# Mutating a nanobody against a YneB family resolvase-like protein

The target was a YneB family resolvase-like protein from Bacillales, possibly a single domain of it, with this sequence: MNAIIYARVSTVKEEQETSLKRQEEELLALAAMHKMNVVKVIKEKASGYDLDRDGVFEMLAALKEESIDAVLIQDETRLGRGQAKIALLHCLFKENVKVYSVFHRGELELSEADEMVIERV

The binder was a nanobody (VHH) of 115 residues, which began as: QVQLQESGGGLVQPGGSLRLSCAASGSTSGIKSMGWYRQPPGKQREWVATIYSSGYITYADSVKGRFAISRDNAKNTVYLQMNDLKPEDTAVYYCNAEVDGEESWGQGTQVTVSS

Co-folded model of the target and the binder:
């Protein structure tokens, strides 16, 4: 199972490097727990309200160029906030890519309402 | 609005033990994680340990096997048991809590490991 690790902090967060290092360490451990092969680690400092960010482009490019089965995040807010989060989750759903989170120690758990919105788009 | 108060710091000899406490107050429903960071003299703050509301625990490699994090949910209090302390563990220890992707920090408690 091939995985991308994605870590993100807000551009206004004071402890950006410490938070990114924590996310990376936790995500590598999560990948090992699920016996995943980590093919790419993406770390960025960017607003979660905007999909126009380099880390998202890098992730989507990797999905098209490599066989990627999963994206690993600390929690769903790392993918984005608001509509940006939903749009990115929809893209991953369309590509048949699973999302794993540290918080859940496994696949991201979404409400049934959120799952329906993501799938309908 | 979560307020965090650390306690339990002090001076200890190498090989000794200390137990840090962090009491959370205010709007504590919705806390996803609590944890400990430390800032050694003249260095940047670094992550030590985290406990998630699910019960999942993570440690920085430098403290695995020596430190243990635990939580008393009834008291909204997180503990850090520090064993086999070394001079490099000398730092100000900060409690951290995360609610909806936003972090709150305590004011810190000093731990000094010196012979």
């Amino acid at each position: 199972m091939n995985a991308i690790i994605y870590a993100r902090v807000s551009t206004v967060k004071e402890e950006q490097e410490t938070s990114l290092k924590r996310q990376e360490e936790e995500l590598l451990a999560l990948a090992a727990m699920h016996k995943m092969n980590v093919v790419k680690v993406i770390k960025e400092k960017a607003s979660g309200y905007d999909l126009d960010r380099d880390g998202v482009f890098e992730m989507l490019a990797a999905l098209k160029e490599e066989s990627i089965d999963a994206v690993l995040i600390q929690d769903e807010t790392r993918l984005g906030r608001g509509q940006a989060k939903i749009a990115l989750l929809h893209c991953l759903f369309k590509e048949n890519v699973k999302v794993y989170s540290v918080f859940h120690r496994g696949e991201l758990e979404l409400s049934e309402a959120d799952e329906m919105v993501i799938e309908r788009v | 609005q979560v307020q965090l108060q650390e306690s339990g710091g002090g001076l200890v000899q190498p090989g000794g033990s200390l137990r840090l406490s962090c009491a959370a107050s205010g709007s504590t429903s919705g806390i996803k994680s609590m944890g400990w960071y430390r800032q050694p003299p003249g260095k940047q703050r670094e992550w030590v340990a985290t406990i998630y509301s699910s019960g999942y625990i993570t440690y920085a490699d430098s403290v695995k096997g020596r430190f243990a994090i635990s939580r008393d949910n009834a008291k909204n209090t997180v503990y850090l048991q520090m064993n086999d302390l070394k001079p490099e563990d000398t730092a100000v220890y900060y409690c951290n809590a995360e609610v909806d992707g936003e972090e709150s920090w305590g004011q810190g408690t000093q731990v000094t490991v010196s012979s």

Residues are numbered sequentially along each chain, not by an antibody scheme. All structures and binding outcomes described here came from computation, and none was measured.

The site on the target combined charged and hydrophobic surfaces. One helix presented Thr18, Arg22, Glu25 and Glu26, with Lys13 and Glu15 in the preceding loop. Val102 and Phe103 offered a hydrophobic patch next to Arg105, while Asp75, Arg78 and Arg81 formed another charged region.

In the starting model, the nanobody's framework residues Tyr37 and Trp47 lay against the helix. CDR2 reached both the helix and the hydrophobic patch, and acidic residues in CDR3 met the target's Lys13, Arg78 and Arg81. Each step below mutated the nanobody and compared the result with the parent sequence, meaning the best design up to that point.

## Step 1: tyrosine 56 to leucine and aspartate 100 to glycine

Changing tyrosine 56 to leucine and aspartate 100 to glycine made predicted affinity fall sharply. In the parent, Tyr56 of CDR2 rested against the target's Val102 and Arg105, and Asp100 of CDR3 made a backbone hydrogen bond with its Arg81. The variant could not be placed reliably on the target. Leucine lacks a broad aromatic face, and glycine removes a charge while loosening the backbone, so either mutation could have been responsible.

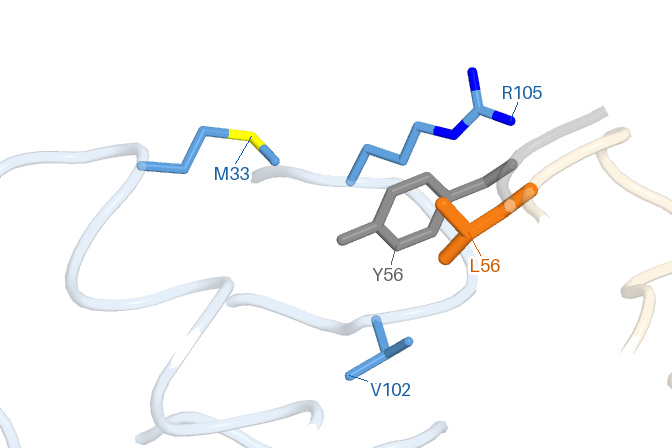
Tyrosine 56 to leucine near target Met33, Val102 and Arg105, with the old side chain gray, the new one orange and target residues blue. In every panel, a dashed line is a polar contact in that particular model; the text goes by what most predictions agree on, which may be fewer bonds.

## Step 2: threonine 58 to leucine

Computed binding went down steeply when threonine 58 became leucine. This CDR2 threonine had touched the target's Glu26 and formed a hydrogen bond with it, and the variant had no dependable pose. Leucine has no hydroxyl to offer a carboxylate, which suggested that this parent relied on the polar contact.

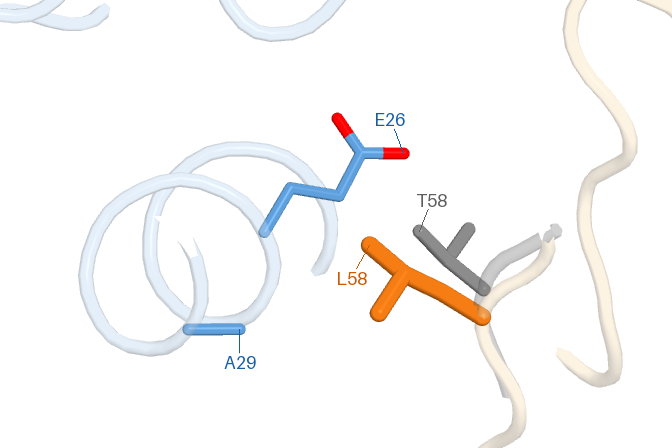
Threonine 58 to leucine beside target Glu26 and Ala29.

## Step 3: threonine 50 to isoleucine and tyrosine 56 to glutamine

Two CDR2 mutations, threonine 50 to isoleucine and tyrosine 56 to glutamine, produced a large fall in predicted affinity. Thr50 had hydrogen-bonded to the target's Arg22, while Tyr56 covered its Val102 and Arg105. No convincing complex emerged. Isoleucine adds bulk in place of a hydroxyl and glutamine gives up the ring, but their effects could not be separated.

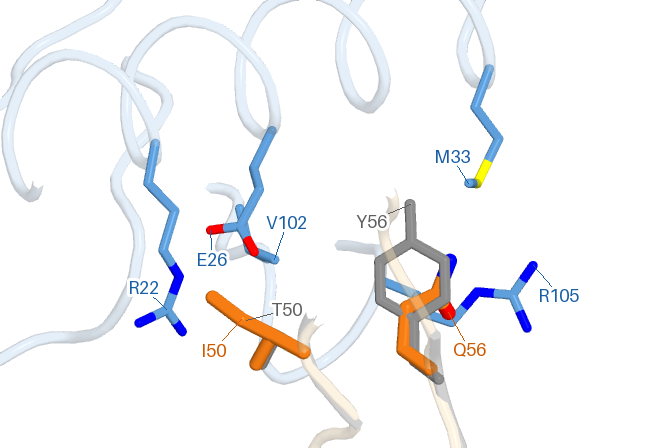
Threonine 50 to isoleucine and tyrosine 56 to glutamine, overlaid on the parent's pose with target Arg22, Glu26, Met33, Val102 and Arg105.

## Step 4: threonine 50 to glutamine

With threonine 50 changed to glutamine alone, computed binding went down. Gln50 still lay against the target's Arg22 but no longer hydrogen-bonded to it. The nanobody's Asp61 also ceased to sit near the target's Glu25, though relief of that like-charge pairing brought no net gain. Since glutamine is polar too, the likely problem was its length, in a place better suited to a compact residue.

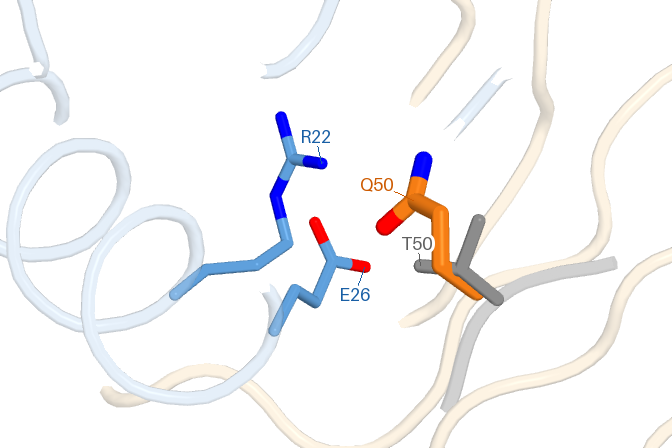
Threonine 50 to glutamine beside target Arg22 and Glu26.

## Step 5: tyrosine 56 to aspartate

Predicted affinity fell heavily on mutating tyrosine 56 to aspartate, and the model could not settle on a pose. Aspartate might seem a good partner for the target's Arg105, but it is short and poorly suited to covering Val102. This single mutation implied that the ring's packing mattered more than a complementary charge, consistent with the earlier leucine and glutamine variants.

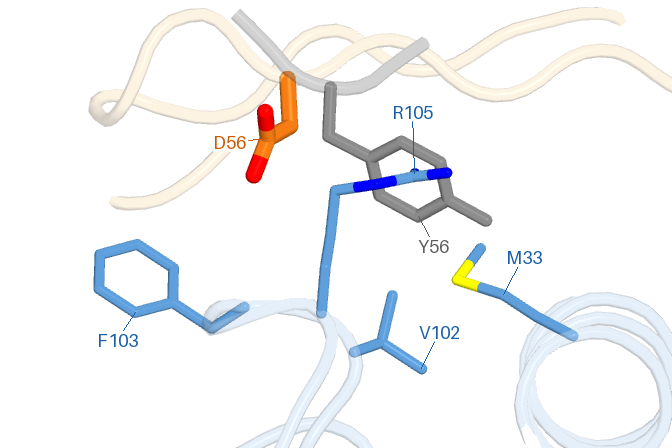
Tyrosine 56 to aspartate near target Met33, Val102, Phe103 and Arg105.

## Step 6: lysine 32 to tyrosine

The mutation of lysine 32 to tyrosine, in CDR1, sent computed binding far down. Lys32 had leaned on the target's Phe103, whereas the variant had no reliable placement. Aromatic rings often pack well together, but this space may have accepted an aliphatic chain more readily than a wide, rigid ring.

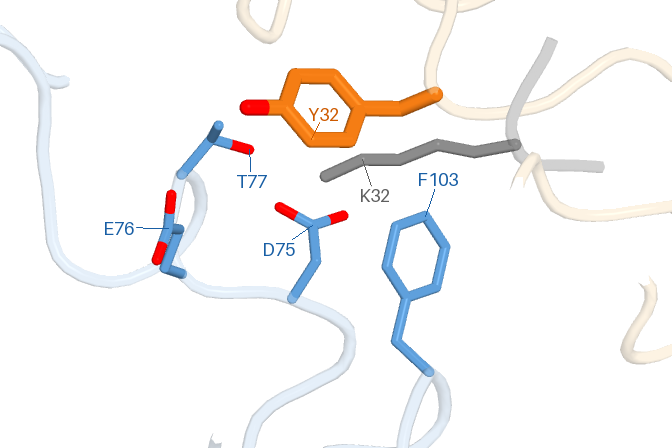
Lysine 32 to tyrosine among target Asp75, Glu76, Thr77 and Phe103.

## Step 7: glycine 30 to serine

Changing glycine 30 to serine left predicted affinity essentially unchanged. Neither residue made lasting contact with the target, so this CDR1 position apparently had little part in the interface. The parent sequence was kept.

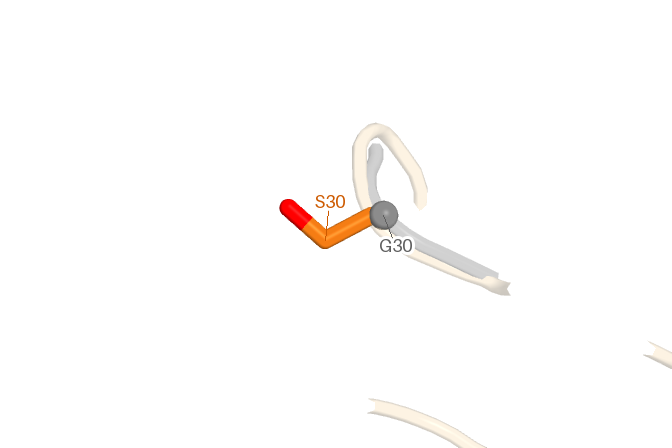
Glycine 30 to serine, with no target residue near enough to be drawn.

## Step 8: serine 54 to methionine

Serine 54 to methionine brought a steep fall in predicted affinity. The CDR2 serine had only grazed the target's Phe103, and with methionine the complex became uncertain. A light contact does not guarantee spare room, and the longer side chain may have crowded the target.

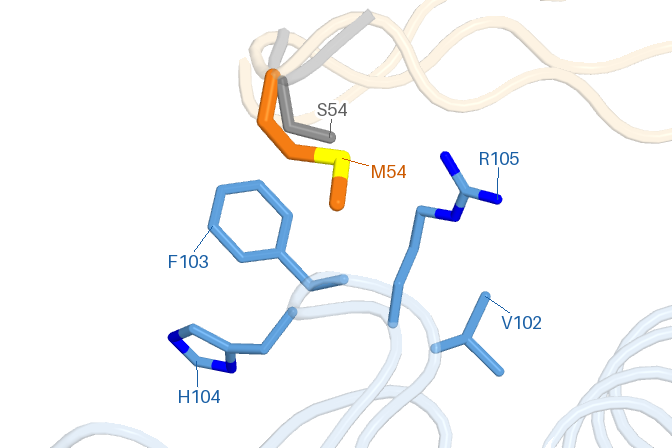
Serine 54 to methionine, overlaid on the parent's pose with target Val102, Phe103, His104 and Arg105.

## Step 9: glycine 101 to methionine

When glycine 101 became methionine, computed binding went up. In CDR3, Gly101 had made only glancing contact with the target's Arg78 and Arg81, whereas Met101 packed against Arg81. Arginine carries a hydrocarbon stem beneath its charged tip, and a flexible methionine can lie along it. The added packing probably outweighed the loss of hydrogen bonds from nanobody Thr50 to target Arg22 and from nanobody Asp100 to target Arg81. This variant became the parent sequence.

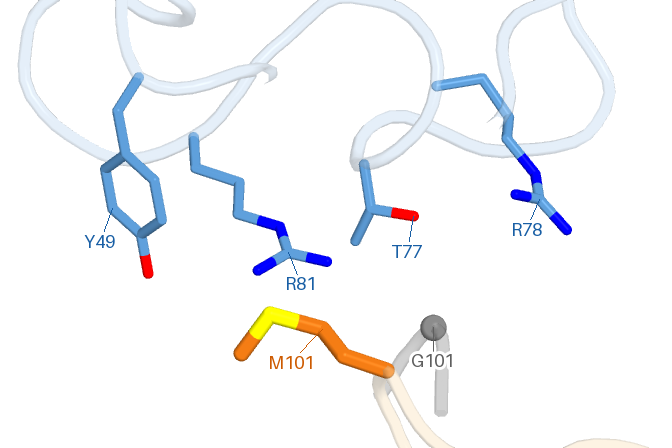
Glycine 101 to methionine near target Tyr49, Thr77, Arg78 and Arg81.

## Step 10: threonine 58 to leucine

Threonine 58 to leucine, now alongside Met101, again made predicted affinity fall sharply. Thr58 had retained its hydrogen bond and packing with the target's Glu26, and the leucine variant gave no trustworthy pose. The added CDR3 contact evidently did not compensate for this change in CDR2.

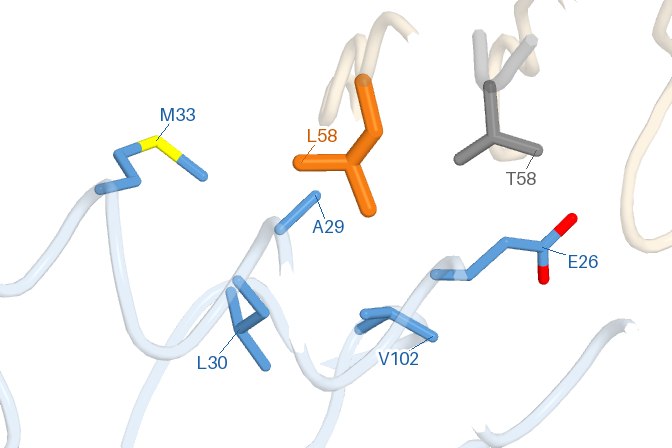
Threonine 58 to leucine near target Glu26, Ala29, Leu30, Met33 and Val102.

## Step 11: lysine 32 to leucine and serine 33 to arginine

Predicted affinity rose with a pair of CDR1 mutations, lysine 32 to leucine and serine 33 to arginine. In this parent, Lys32 only brushed the target's Thr77 and Phe103, and Ser33 scarcely reached its Arg22. Leu32 packed against the target's Asp75 and Phe103, while Arg33 lay against Arg22 despite their shared positive charge. Leucine suits a phenyl ring, and arginines can stack, so closer packing was a plausible explanation, though neither mutation was tested alone.

Other contacts shifted too. The nanobody's Glu98 lost a salt bridge to target Arg22, came near the like-charged Asp75 and gained a hydrogen bond to Gln74, which nanobody Tyr52 gave up. The binder's Asp100 regained its backbone bond with target Arg81, and its Asp61 moved clear of target Glu25. Both mutations were carried forward.

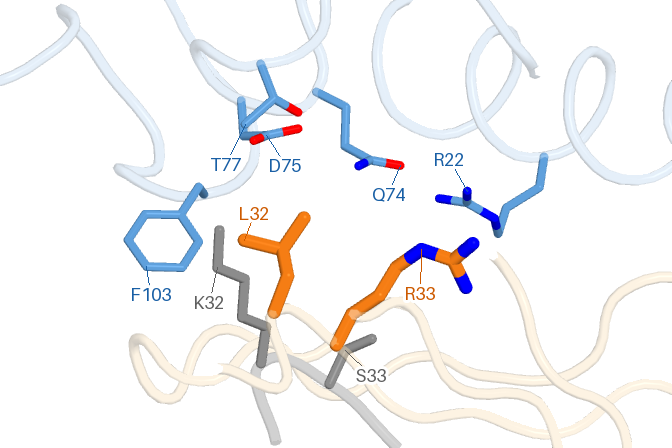
Lysine 32 to leucine and serine 33 to arginine with target Arg22, Gln74, Asp75, Thr77 and Phe103.

## Step 12: tyrosine 52 to glycine and glutamate 98 to aspartate

Computed binding went down greatly after tyrosine 52 to glycine was combined with glutamate 98 to aspartate, and no credible pose remained. Tyr52 of CDR2 had spanned the site, hydrogen-bonding to the target's Arg22 and Glu26 and packing on Glu26, Gln74, Val102 and Phe103. Glu98 of CDR3 had bonded to the target's Gln74 and formed a salt bridge with Arg78. Glycine would leave a cavity and aspartate would shorten the charge's reach, so both may have contributed.

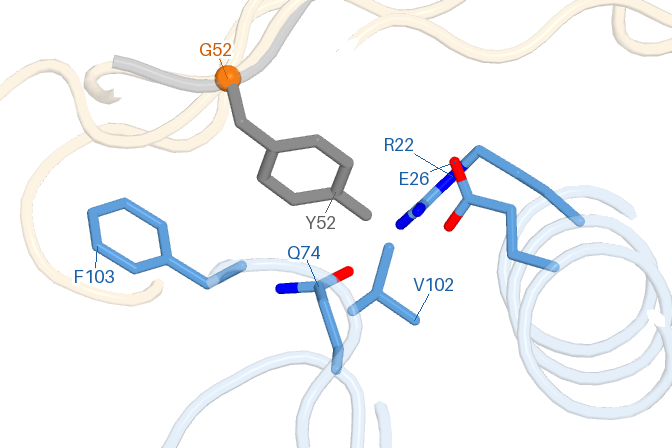
Tyrosine 52 to glycine, overlaid on the parent's pose with target Arg22, Glu26, Gln74, Val102 and Phe103.

## Step 13: serine 53 to threonine

Predicted affinity held about level for serine 53 to threonine. Both residues sat in CDR2 at the fringe of the target's Phe103, and the extra methyl group added no substantial contact. The parent kept its serine.

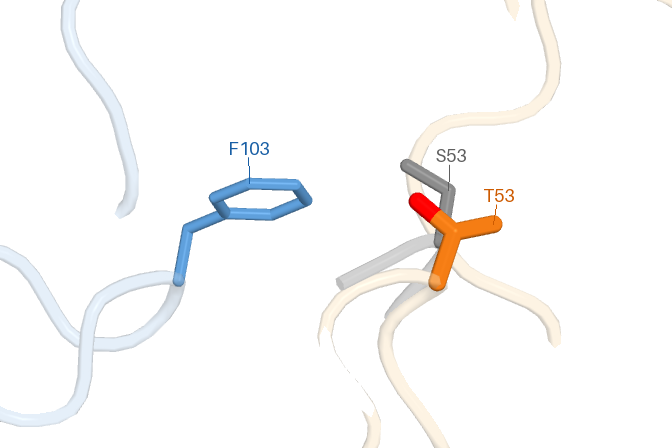
Serine 53 to threonine near target Phe103.

## Step 14: serine 54 to tyrosine

Mutating serine 54 to tyrosine caused a large fall in predicted affinity. In this parent, Ser54 nestled against the target's Phe103 and hydrogen-bonded to its backbone. The variant had no well-defined pose. Tyrosine's hydroxyl sits much farther out than serine's, and together with the methionine result this pointed to a need for a small residue.

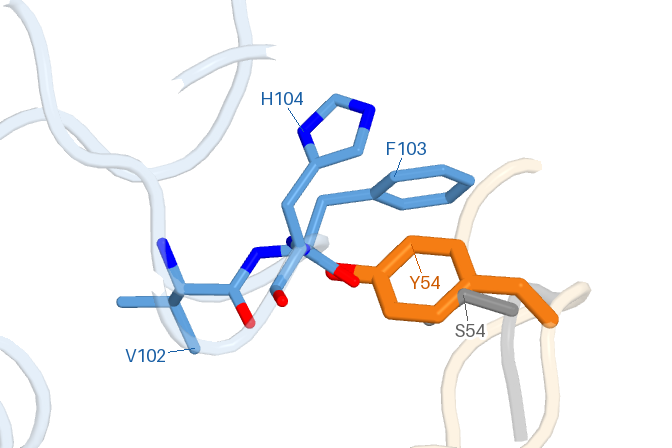
Serine 54 to tyrosine, overlaid on the parent's pose with target Val102, Phe103 and His104.

## Step 15: arginine 33 to tyrosine and glutamate 103 to aspartate

With arginine 33 to tyrosine and glutamate 103 to aspartate, computed binding went down markedly. Locally, Tyr33 looked favorable, since it kept the packing on the target's Arg22 and replaced a like-charge pairing with a hydrogen bond. In CDR3, however, Glu103 had made a backbone hydrogen bond with target Lys13 and another bond to Ser19, while the shorter Asp103 held no steady contact.

The nanobody's Tyr37 and Arg45 also lost hold of target Thr18, and its Glu98 lost the bond to Gln74, although Met101 gained packing on Arg78. The scattered losses probably outweighed the gains, but could not be assigned to either mutation.

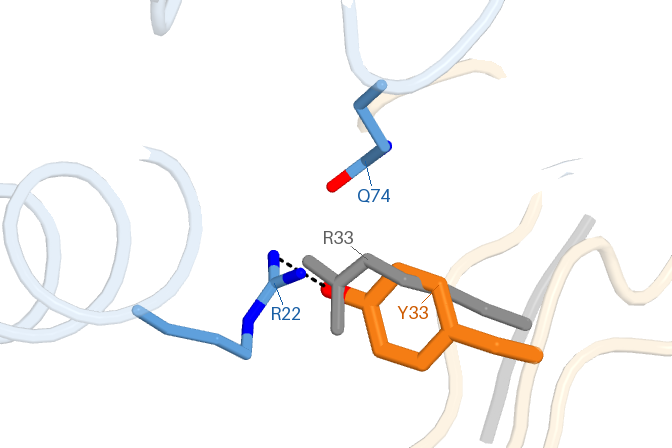
Arginine 33 to tyrosine beside target Arg22 and Gln74.

## Step 16: threonine 58 to leucine

Threonine 58 to leucine, made in the parent carrying Leu32, Arg33 and Met101, gave a rise in predicted affinity. Leu58 gave up the hydrogen bond to the target's Glu26 but kept the packing there and reached Val102. The nanobody's Thr50 gained packing on Glu26, its Tyr37 packed on target Arg22, and its Glu98 recovered the salt bridge to that arginine. Lost in exchange were the binder's Arg45 bond to Thr18, Met101 packing on Arg81 and Glu103 bond to Ser19.

The only difference from step 10 was the CDR1 pair. Those residues may have steadied the complex enough for hydrophobic packing to replace a polar contact, although the contacts did not establish how. The mutation was kept.

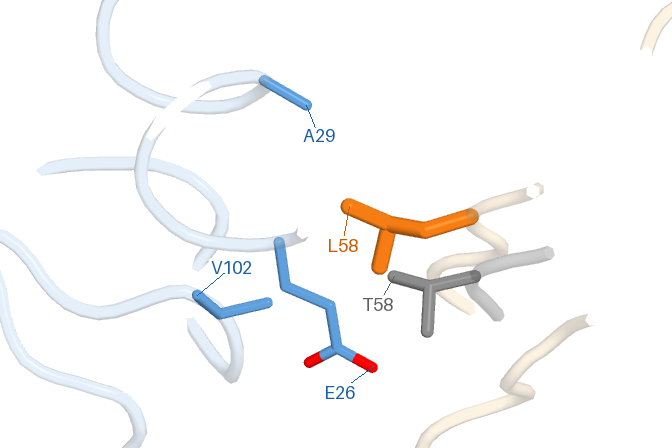
Threonine 58 to leucine near target Glu26, Ala29 and Val102.

## The final design

The best design carried lysine 32 to leucine, serine 33 to arginine, threonine 58 to leucine and glycine 101 to methionine. Its predicted affinity was far above that of the start, and its interface was modelled with confidence.

Its sequence was: QVQLQESGGGLVQPGGSLRLSCAASGSTSGILRMGWYRQPPGKQREWVATIYSSGYILYADSVKGRFAISRDNAKNTVYLQMNDLKPEDTAVYYCNAEVDMEESWGQGTQVTVSS

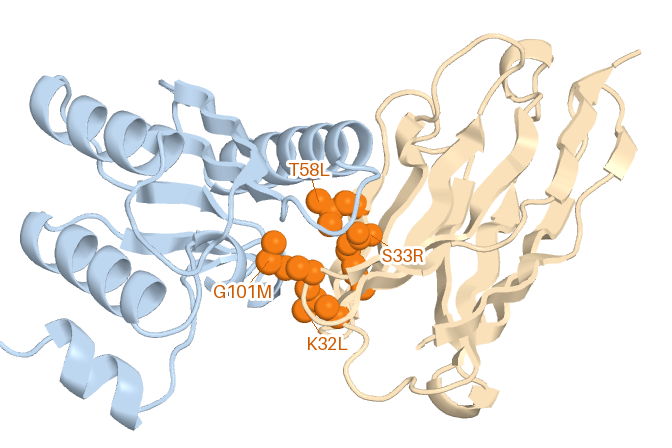
The whole final complex, with the target pale blue, the nanobody pale orange and the side chains that differ from the start as orange spheres.

## What the predictions favored against this target

Around the target's Val102 and Phe103, the predictions favored close packing by side chains of suitable size. The nanobody's Tyr52 bridged this patch to Arg22 and Glu26, and its Tyr56 finally lay on Phe103, His104 and Arg105. Every variant lacking either ring fared poorly, though most carried a second mutation. Binder position 54 called for a small residue such as serine, and position 32 accepted leucine, paired with Arg33, where tyrosine alone had been disfavored.

Along the target's helix, the nanobody's Tyr37, Trp47 and Arg33 packed around Arg22, while compact Thr50 hydrogen-bonded to Glu26. Leucine at binder position 58 was favored only once the CDR1 pair was present.

In CDR3, the models favored acidic residues beside a flexible hydrophobic one. Glu98 paired with the target's Arg22 and Arg78, Asp100 paired with Arg81, and Met101 ended up against Arg8, Val9, Ser10, Thr77 and Arg78. The predictions argued against enlarging binder positions 50 and 54, removing the CDR2 rings and, less certainly, shortening the glutamates at 98 and 103.